Designing a minibinder for a Flammeovirga mRNA interferase

A leucine sits one place from the end of the target, an mRNA interferase from Flammeovirga, and hydrophobic side chains from a 90-residue helical binder gather around it. All structures and binding effects described here are computed predictions, not laboratory measurements.

Target sequence: MKRGEIWLIDFDPSRGKEQKKVRPALIIGSDHLNGLPIRIILPITGTQRITHVAITASQDNGLIKDSFIDTVQIKSFSNERLIKKMGVIDNMTFAKVLAKVSHNLGLN

Starting binder, the first working design: DPAFFNFLIFRIAEIIAIMRTKYGDPGALPKFQAILERRRREAGGRLSLDDILDATVEFAERAVAAVEGKDEALRARLAELRRVRAERRS

Computed backbone of the complex, before any changes:
Amino acid sequence: MKRGEIWLIDFDPSRGKEQKKVRPALIIGSDHLNGLPIRIILPITGTQRITHVAITASQDNGLIKDSFIDTVQIKSFSNERLIKKMGVIDNMTFAKVLAKVSHNLGLN
Amino acid sequence: DPAFFNFLIFRIAEIIAIMRTKYGDPGALPKFQAILERRRREAGGRLSLDDILDATVEFAERAVAAVEGKDEALRARLAELRRVRAERRS
Repeated sequence: MKRGEIWLIDFDPSRGKEQKKVRPALIIGSDHLNGLPIRIILPITGTQRITHVAITASQDNGLIKDSFIDTVQIKSFSNERLIKKMGVIDNMTFAKVLAKVSHNLGLN
Repeated sequence: DPAFFNFLIFRIAEIIAIMRTKYGDPGALPKFQAILERRRREAGGRLSLDDILDATVEFAERAVAAVEGKDEALRARLAELRRVRAERRS
């Protein structure tokens, strides 16, 4: 599981209103963190919001429909929650994601 | 140095994600922003990349302390950030 890959993930609702669900997510953790038991991800949703980055479905990314990457809900999951690789994000969209994350952090 | 800037983004995001998801701290992002803002005020202007690295080390230190040093991933990130800082200062 490498940075830029899109995976189906089993989201755990144990700490909130989220139901136990299988949903796509973007891996943003570095590859050297792959030796650790966790992954850093951004959820992918069907809901458009100003904080989300649009991603067009493609064979390369494996999404079935046009979707949105939630750049605010940065989450950490154990590798055991990652179910199936769907594909890989394109470089242009990934750059937009990083720019939005940087802005949310206050770096820009 | 775009590679170094991206390195900082990833390390900050990783710490936030761990604190939010594993330790139930919804305020991890505002806590980092507060460190940056305080350091901007103290510096009287813009922070350099090395200043942002210093802020990131402080953030990692606070995160490690908040979980009493019991998180391997947080400790590994803090150690890496301190090593990078030492290398850049030499």

Variant 1. Q: Binder Phe10 (helix 1) rests against target Arg3 and Leu98, Leu29 (helix 2) meets target Leu105, and Glu80 (helix 4) has no steady partner. Would Phe10 to Leu, Leu29 to Gln and Glu80 to Lys give a better binder? A: No, a far worse one is predicted. No reliable complex emerges. Lost hydrophobic contact may contribute, but no single replacement can be blamed.

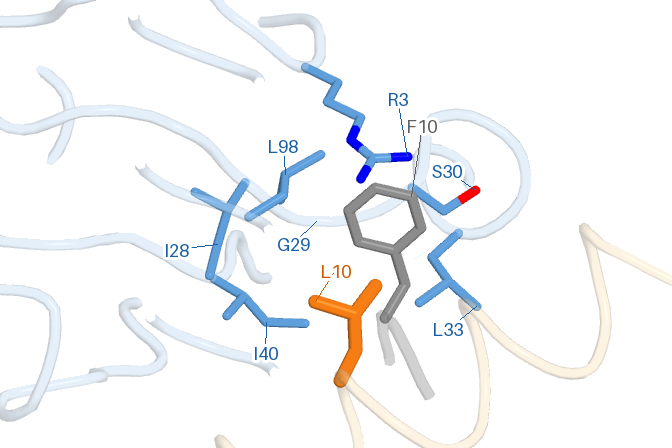
Phe10 to Leu near target Arg3 and Leu98, with the old side chain gray, the new one orange and target residues blue. These views use one predicted model apiece and draw its polar contacts as dashes; some don't hold up in repeat predictions, and the text doesn't count them.

Variant 2. Q: Binder Pro2, at the start of helix 1, makes no lasting target contact. Is Pro2 to Ser likely to gain or lose affinity? A: It is predicted to lose a great deal. The binder's placement becomes uncertain, which the contacts do not explain.

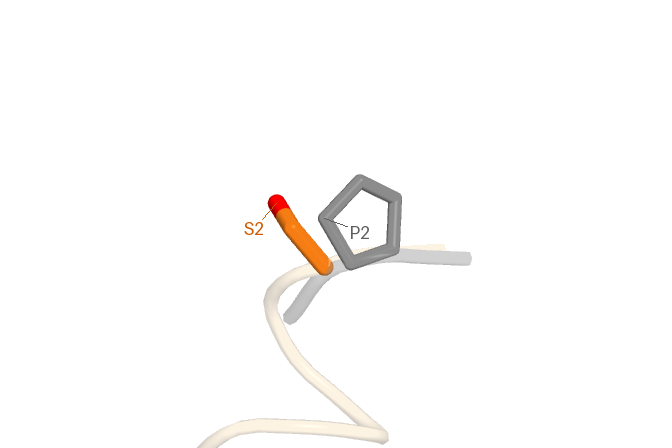
Pro2 to Ser, overlaid on the earlier pose, with no target residue close enough to draw.

Variant 3. Q: Binder Phe32 (helix 2) lies against target Leu107. Is binding preserved, improved or reduced following Phe32 to Asn? A: Sharply reduced, in the prediction, with no dependable docking. A small polar amide probably cannot cover the leucine as the ring does.

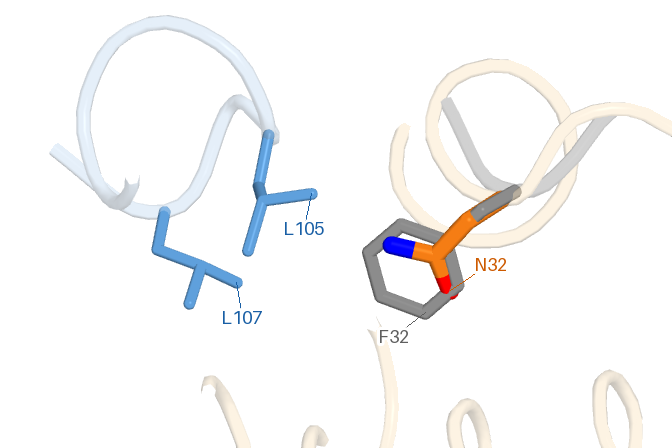
Phe32 to Asn, overlaid on the earlier pose beside target Leu105 and Leu107.

Variant 4. Q: Binder Lys22 (helix 1) has no steady partner. After Lys22 to Gln, does binding go down? A: No, predicted binding goes up. Gln22 touches target Leu33 and hydrogen-bonds to the backbone and side chain of target Ser76, while binder Ala17 loses contact with that serine. The amide probably suits this spot because it both donates and accepts hydrogen bonds. This becomes the working design.

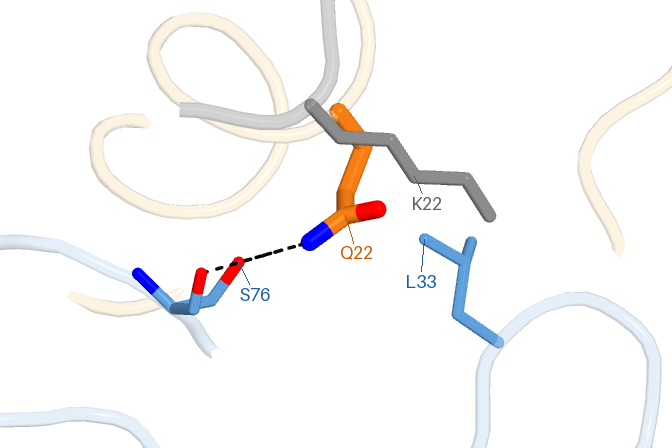
Lys22 to Gln beside target Leu33 and Ser76.

Variant 5. Q: Binder Phe10 meets target Arg3 and Leu98, and Gln22 engages target Leu33 and Ser76. How do Phe10 to Ala and Gln22 to Asn affect complex formation? A: It is predicted to be strongly disfavoured, leaving no trustworthy arrangement. Both side chains shorten, so either may fall short of its partners.

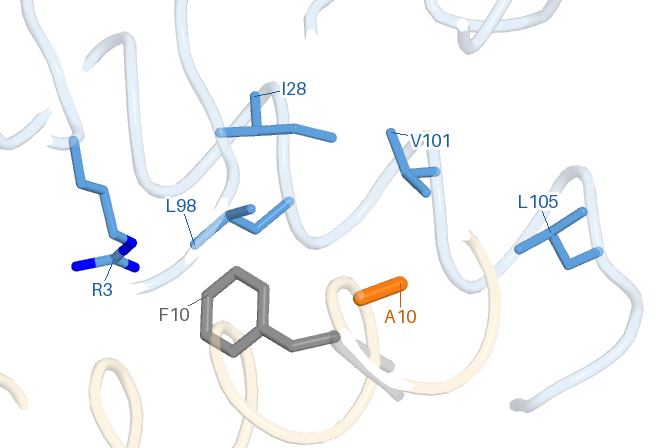
Phe10 to Ala near target Arg3, Ile28 and Leu98.

Variant 6. Q: In helix 2, binder Gln33 hydrogen-bonds to the backbone of target Asn104, and Leu36 covers target Gly106 and Leu107. What happens to binding with Gln33 to His and Leu36 to Tyr? A: It is expected to fall steeply. The new contacts cannot be resolved, but rigid rings may fit poorly against the target's tail.

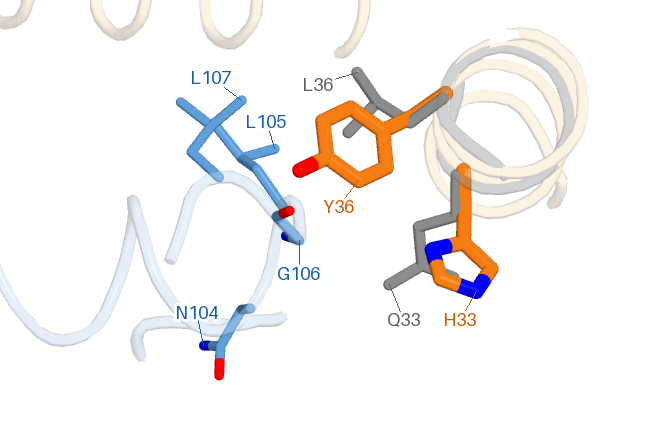
Leu36 to Tyr and Gln33 to His, overlaid on the earlier pose along target Asn104 through Leu107.

Variant 7. Q: In helix 1, binder Ile9 touches target Val101 and Ser102, while Ala17 nestles against target Ile40, Ile74 and Lys75. Would Ile9 to His and Ala17 to Trp give a better binder? A: No, a much worse one is predicted, without a settled position. Tryptophan may overfill the space alanine occupies, though the histidine could also hurt.

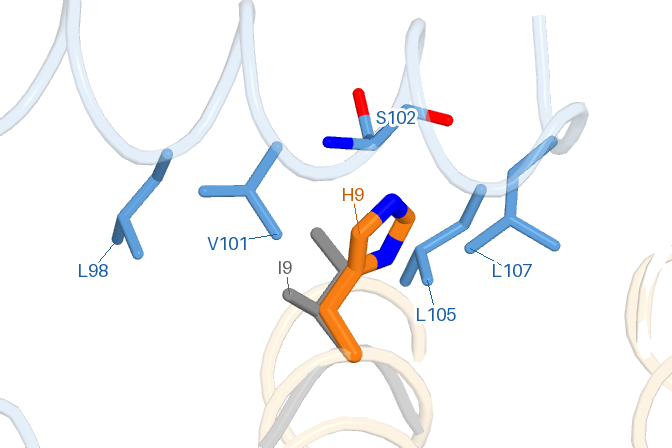
Ile9 to His, overlaid on the earlier pose near target Val101 and Ser102.

Variant 8. Q: In helix 1, binder Ile12 contacts target Leu105 and Leu107, and Glu14 meets target Ile40; binder Gln33 bonds to the backbone of target Asn104. Are Ile12 to Glu, Glu14 to Gln and Gln33 to Met likely to gain or lose affinity? A: A large loss is predicted, with no credible complex. Placing a charge against leucines is a plausible cause, although it is not tested alone.

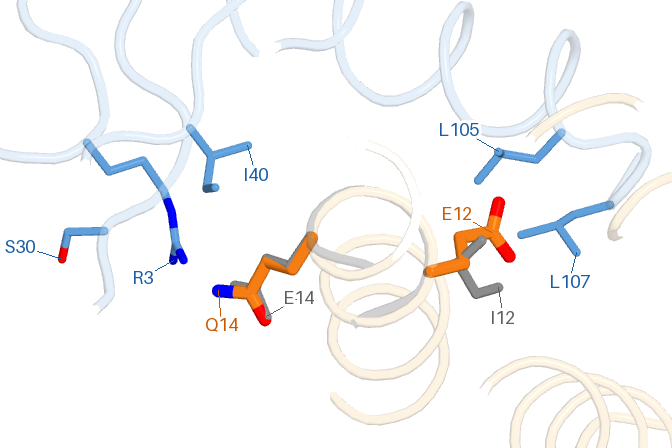
Ile12 to Glu and Glu14 to Gln, overlaid on the earlier pose near target Ile40, Leu105 and Leu107.

Variant 9. Q: Binder Ile9 contacts target Val101 and Ser102, and Arg20 (helix 1) hydrogen-bonds to the backbone of target Val72 and Ile74. Is binding preserved, improved or reduced following Ile9 to Phe and Arg20 to Trp? A: Modelled binding is greatly reduced, and the docking is unclear. Added bulk or the loss of arginine's hydrogen bonds could be responsible.

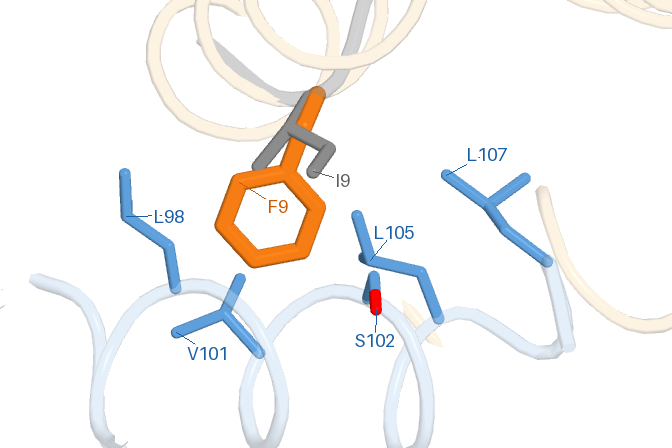
Ile9 to Phe, overlaid on the earlier pose near target Val101 and Ser102.

Variant 10. Q: Binder Phe10 touches target Arg3 and Leu98, and Leu36 touches target Gly106 and Leu107. After Phe10 to Met and Leu36 to His, does binding go down? A: Yes, it is predicted to go down. Met10 shifts to target Ile28 and Gly29, and His36 keeps only target Leu107. Binder Ile12 loses that leucine, and binder Arg40 loses its hydrogen bond to the backbone of target Gly106. This looser hold on the tail may outweigh any relief from binder Arg11 no longer lying near the like-charged target Arg3.

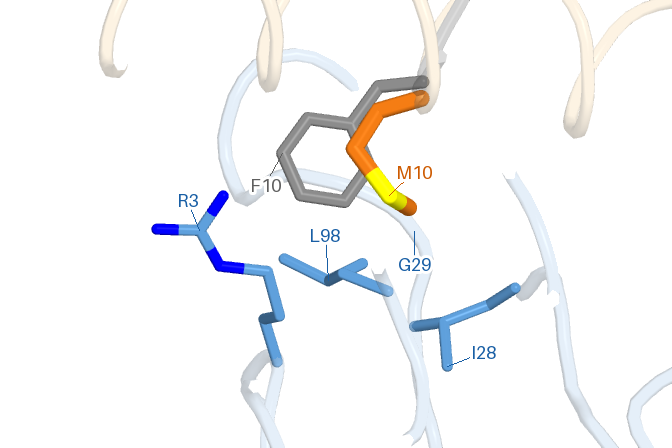
Phe10 to Met among target Arg3, Ile28, Gly29 and Leu98.

Variant 11. Q: Binder Ile9 sits against target Val101 and Ser102. How does Ile9 to Thr affect complex formation? A: It is predicted to be heavily disfavoured, and the binder cannot be placed reliably. In this working design, the interface may depend on isoleucine's extra hydrophobic surface.

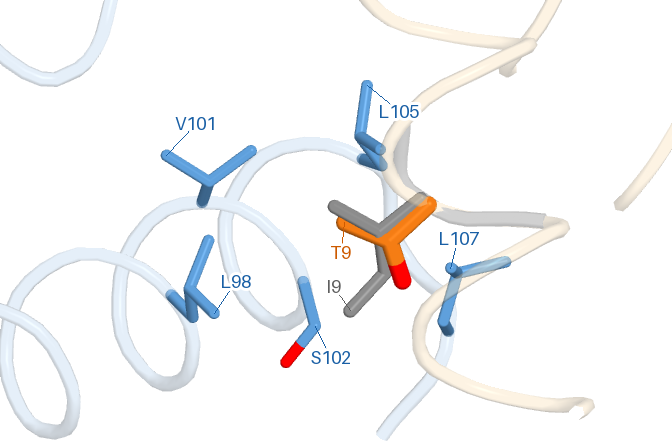
Ile9 to Thr, overlaid on the earlier pose near target Val101 and Ser102.

Variant 12. Q: Binder Glu14 contacts target Ile40, Ile52 (helix 3) contacts target Leu107, and Ala73 (helix 4) grazes target Asp31 and His32. What happens to binding with Glu14 to Leu, Ile52 to Val and Ala73 to His? A: It is expected to drop sharply. No clear interface remains to show whether the lost charge, the shorter side chain or the added ring matters most.

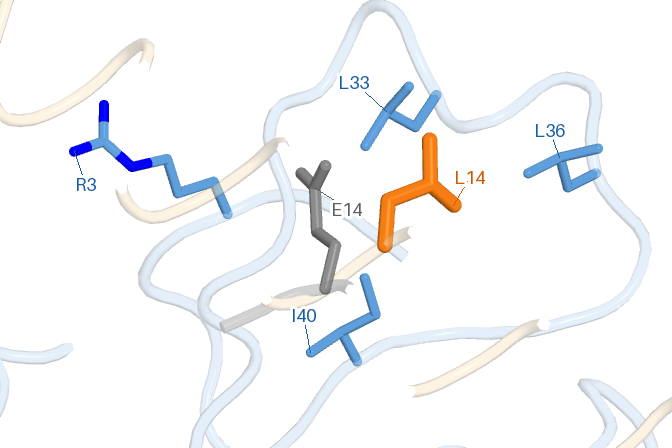
Glu14 to Leu near target Arg3, Leu33, Leu36 and Ile40.

Variant 13. Q: Binder Phe10 lies against target Arg3 and Leu98, while Glu72 (helix 4) has no lasting contact. Would Phe10 to Ile and Glu72 to Pro give a better binder? A: Yes, a better one is predicted. Ile10 keeps the same partners, Pro72 meets target Leu36, and binder Asn6 reaches target Leu98, though binder Ile12 loses target Leu107. Isoleucine's compact, branched shape may seat helix 1 better. Both replacements enter the working design.

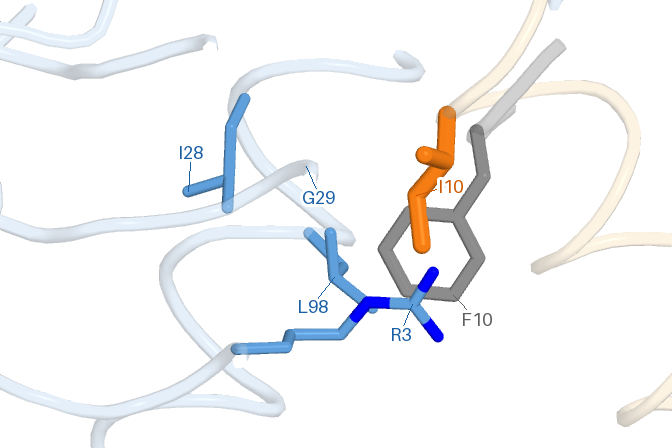
Phe10 to Ile among target Arg3, Ile28, Gly29 and Leu98.

Variant 14. Q: Binder Pro72 rests on target Leu36. Is Pro72 to Glu likely to gain or lose affinity? A: Neither; predicted affinity roughly holds. Glu72 only brushes target Asn34, and the level result suggests that Ile10 supplies the preceding gain. The working design keeps Pro72.

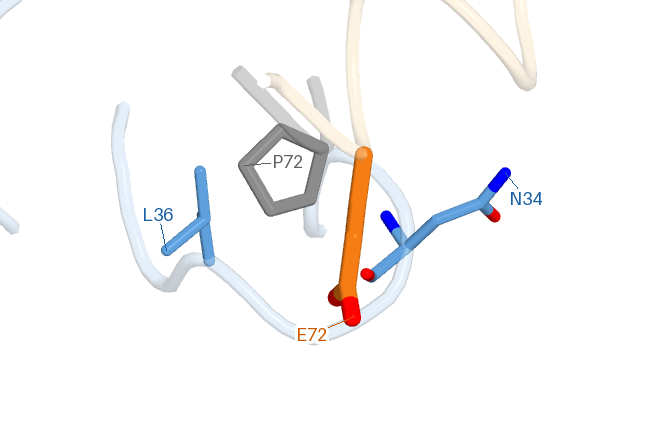
Pro72 to Glu beside target Asn34 and Leu36.

Variant 15. Q: Binder Gln22 now hydrogen-bonds only to the backbone of target Ser76. Is binding preserved, improved or reduced following Gln22 to Ala? A: About preserved, in the prediction. Ala22 has no steady partner, so the bond seems dispensable in this setting. The working design retains Gln22.

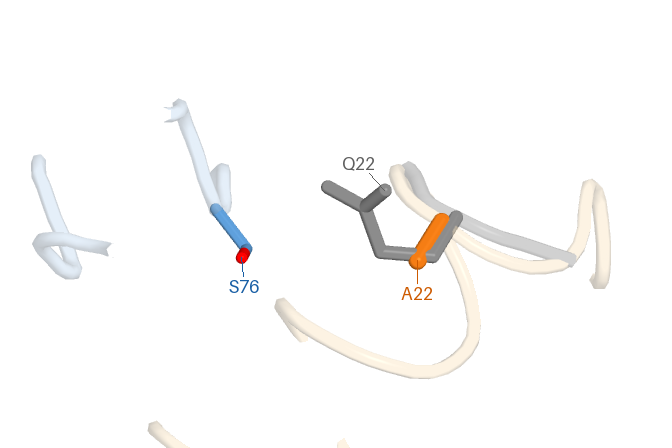
Gln22 to Ala beside target Ser76.

Variant 16. Q: In helix 1, binder Ile9 contacts target Val101 and Ser102, and Arg11 lies near target Arg3. Binder Thr21 touches target Ser76 and Phe77 and bonds to that serine's backbone. How do Ile9 to Thr, Arg11 to Leu and Thr21 to Ser affect complex formation? A: It is predicted to be favoured. Thr9 keeps the same partners, Leu11 skims target Ser30, and Ser21 holds target Ser76 but not Phe77. Binder Ile10 gains target Gly29, Ile12 regains target Leu107, and Glu14 hydrogen-bonds to target Ser30, while binder Ile52 and Pro72 lose their contacts. Removing the repulsion between arginines may help, but no variant isolates it. Thr9, harmful in variant 11, is tolerated in this changed background. All three replacements are kept.

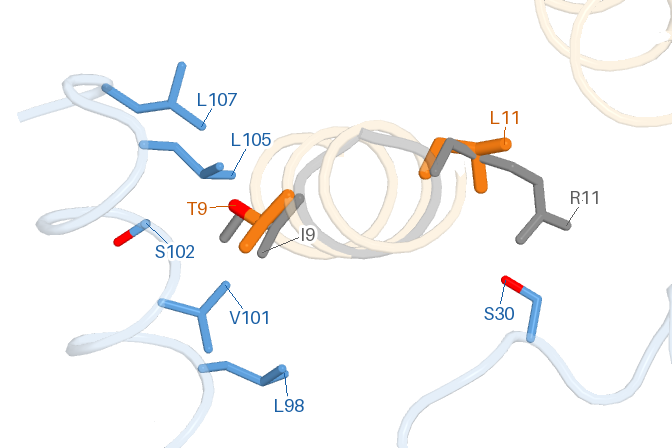
Ile9 to Thr and Arg11 to Leu near target Ser30, Val101 and Ser102.

Variant 16 is the best design overall and is predicted to bind far better than the start. It carries Thr9, Ile10, Leu11, Ser21, Gln22 and Pro72.

Final sequence: DPAFFNFLTILIAEIIAIMRSQYGDPGALPKFQAILERRRREAGGRLSLDDILDATVEFAERAVAAVEGKDPALRARLAELRRVRAERRS

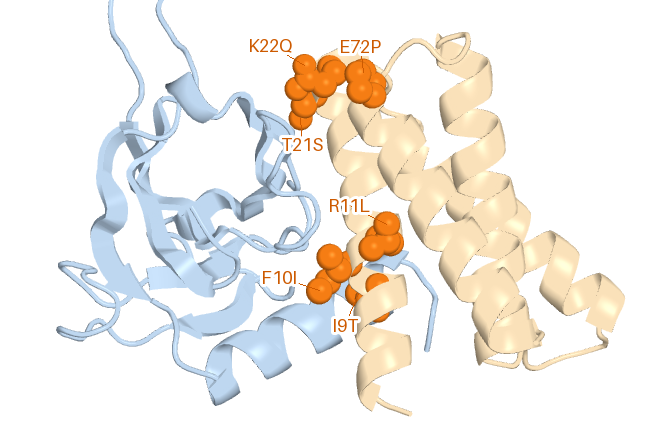
The final complex, with the target pale blue, the binder pale orange and side chains that differ from the start as orange spheres.

The predictions favour hydrophobic cover for target Leu105 and Leu107, supplied by binder Phe5, Ile12, Leu29, Phe32 and Leu36. Along helix 1, they favour Ile10 against target Leu98, a small Ala17 against target Ile40 and Ile74, and Ile18 against target Ile38 and Ile40. Polar binder side chains bond to the target's backbone: Glu14 with Ser30, Arg20 with Val72, Ser21 and the more dispensable Gln22 with Ser76, Gln33 with Asn104, and Arg40 with Gly106.

The predictions argue against a small polar residue at binder position 32. More tentatively, since these replacements come in groups, they discourage charge at 12, large rings at 17, 20 and 36, and a positive charge near target Arg3. Position 9 depends on its surroundings, and even Pro2, away from the interface, is safest left alone.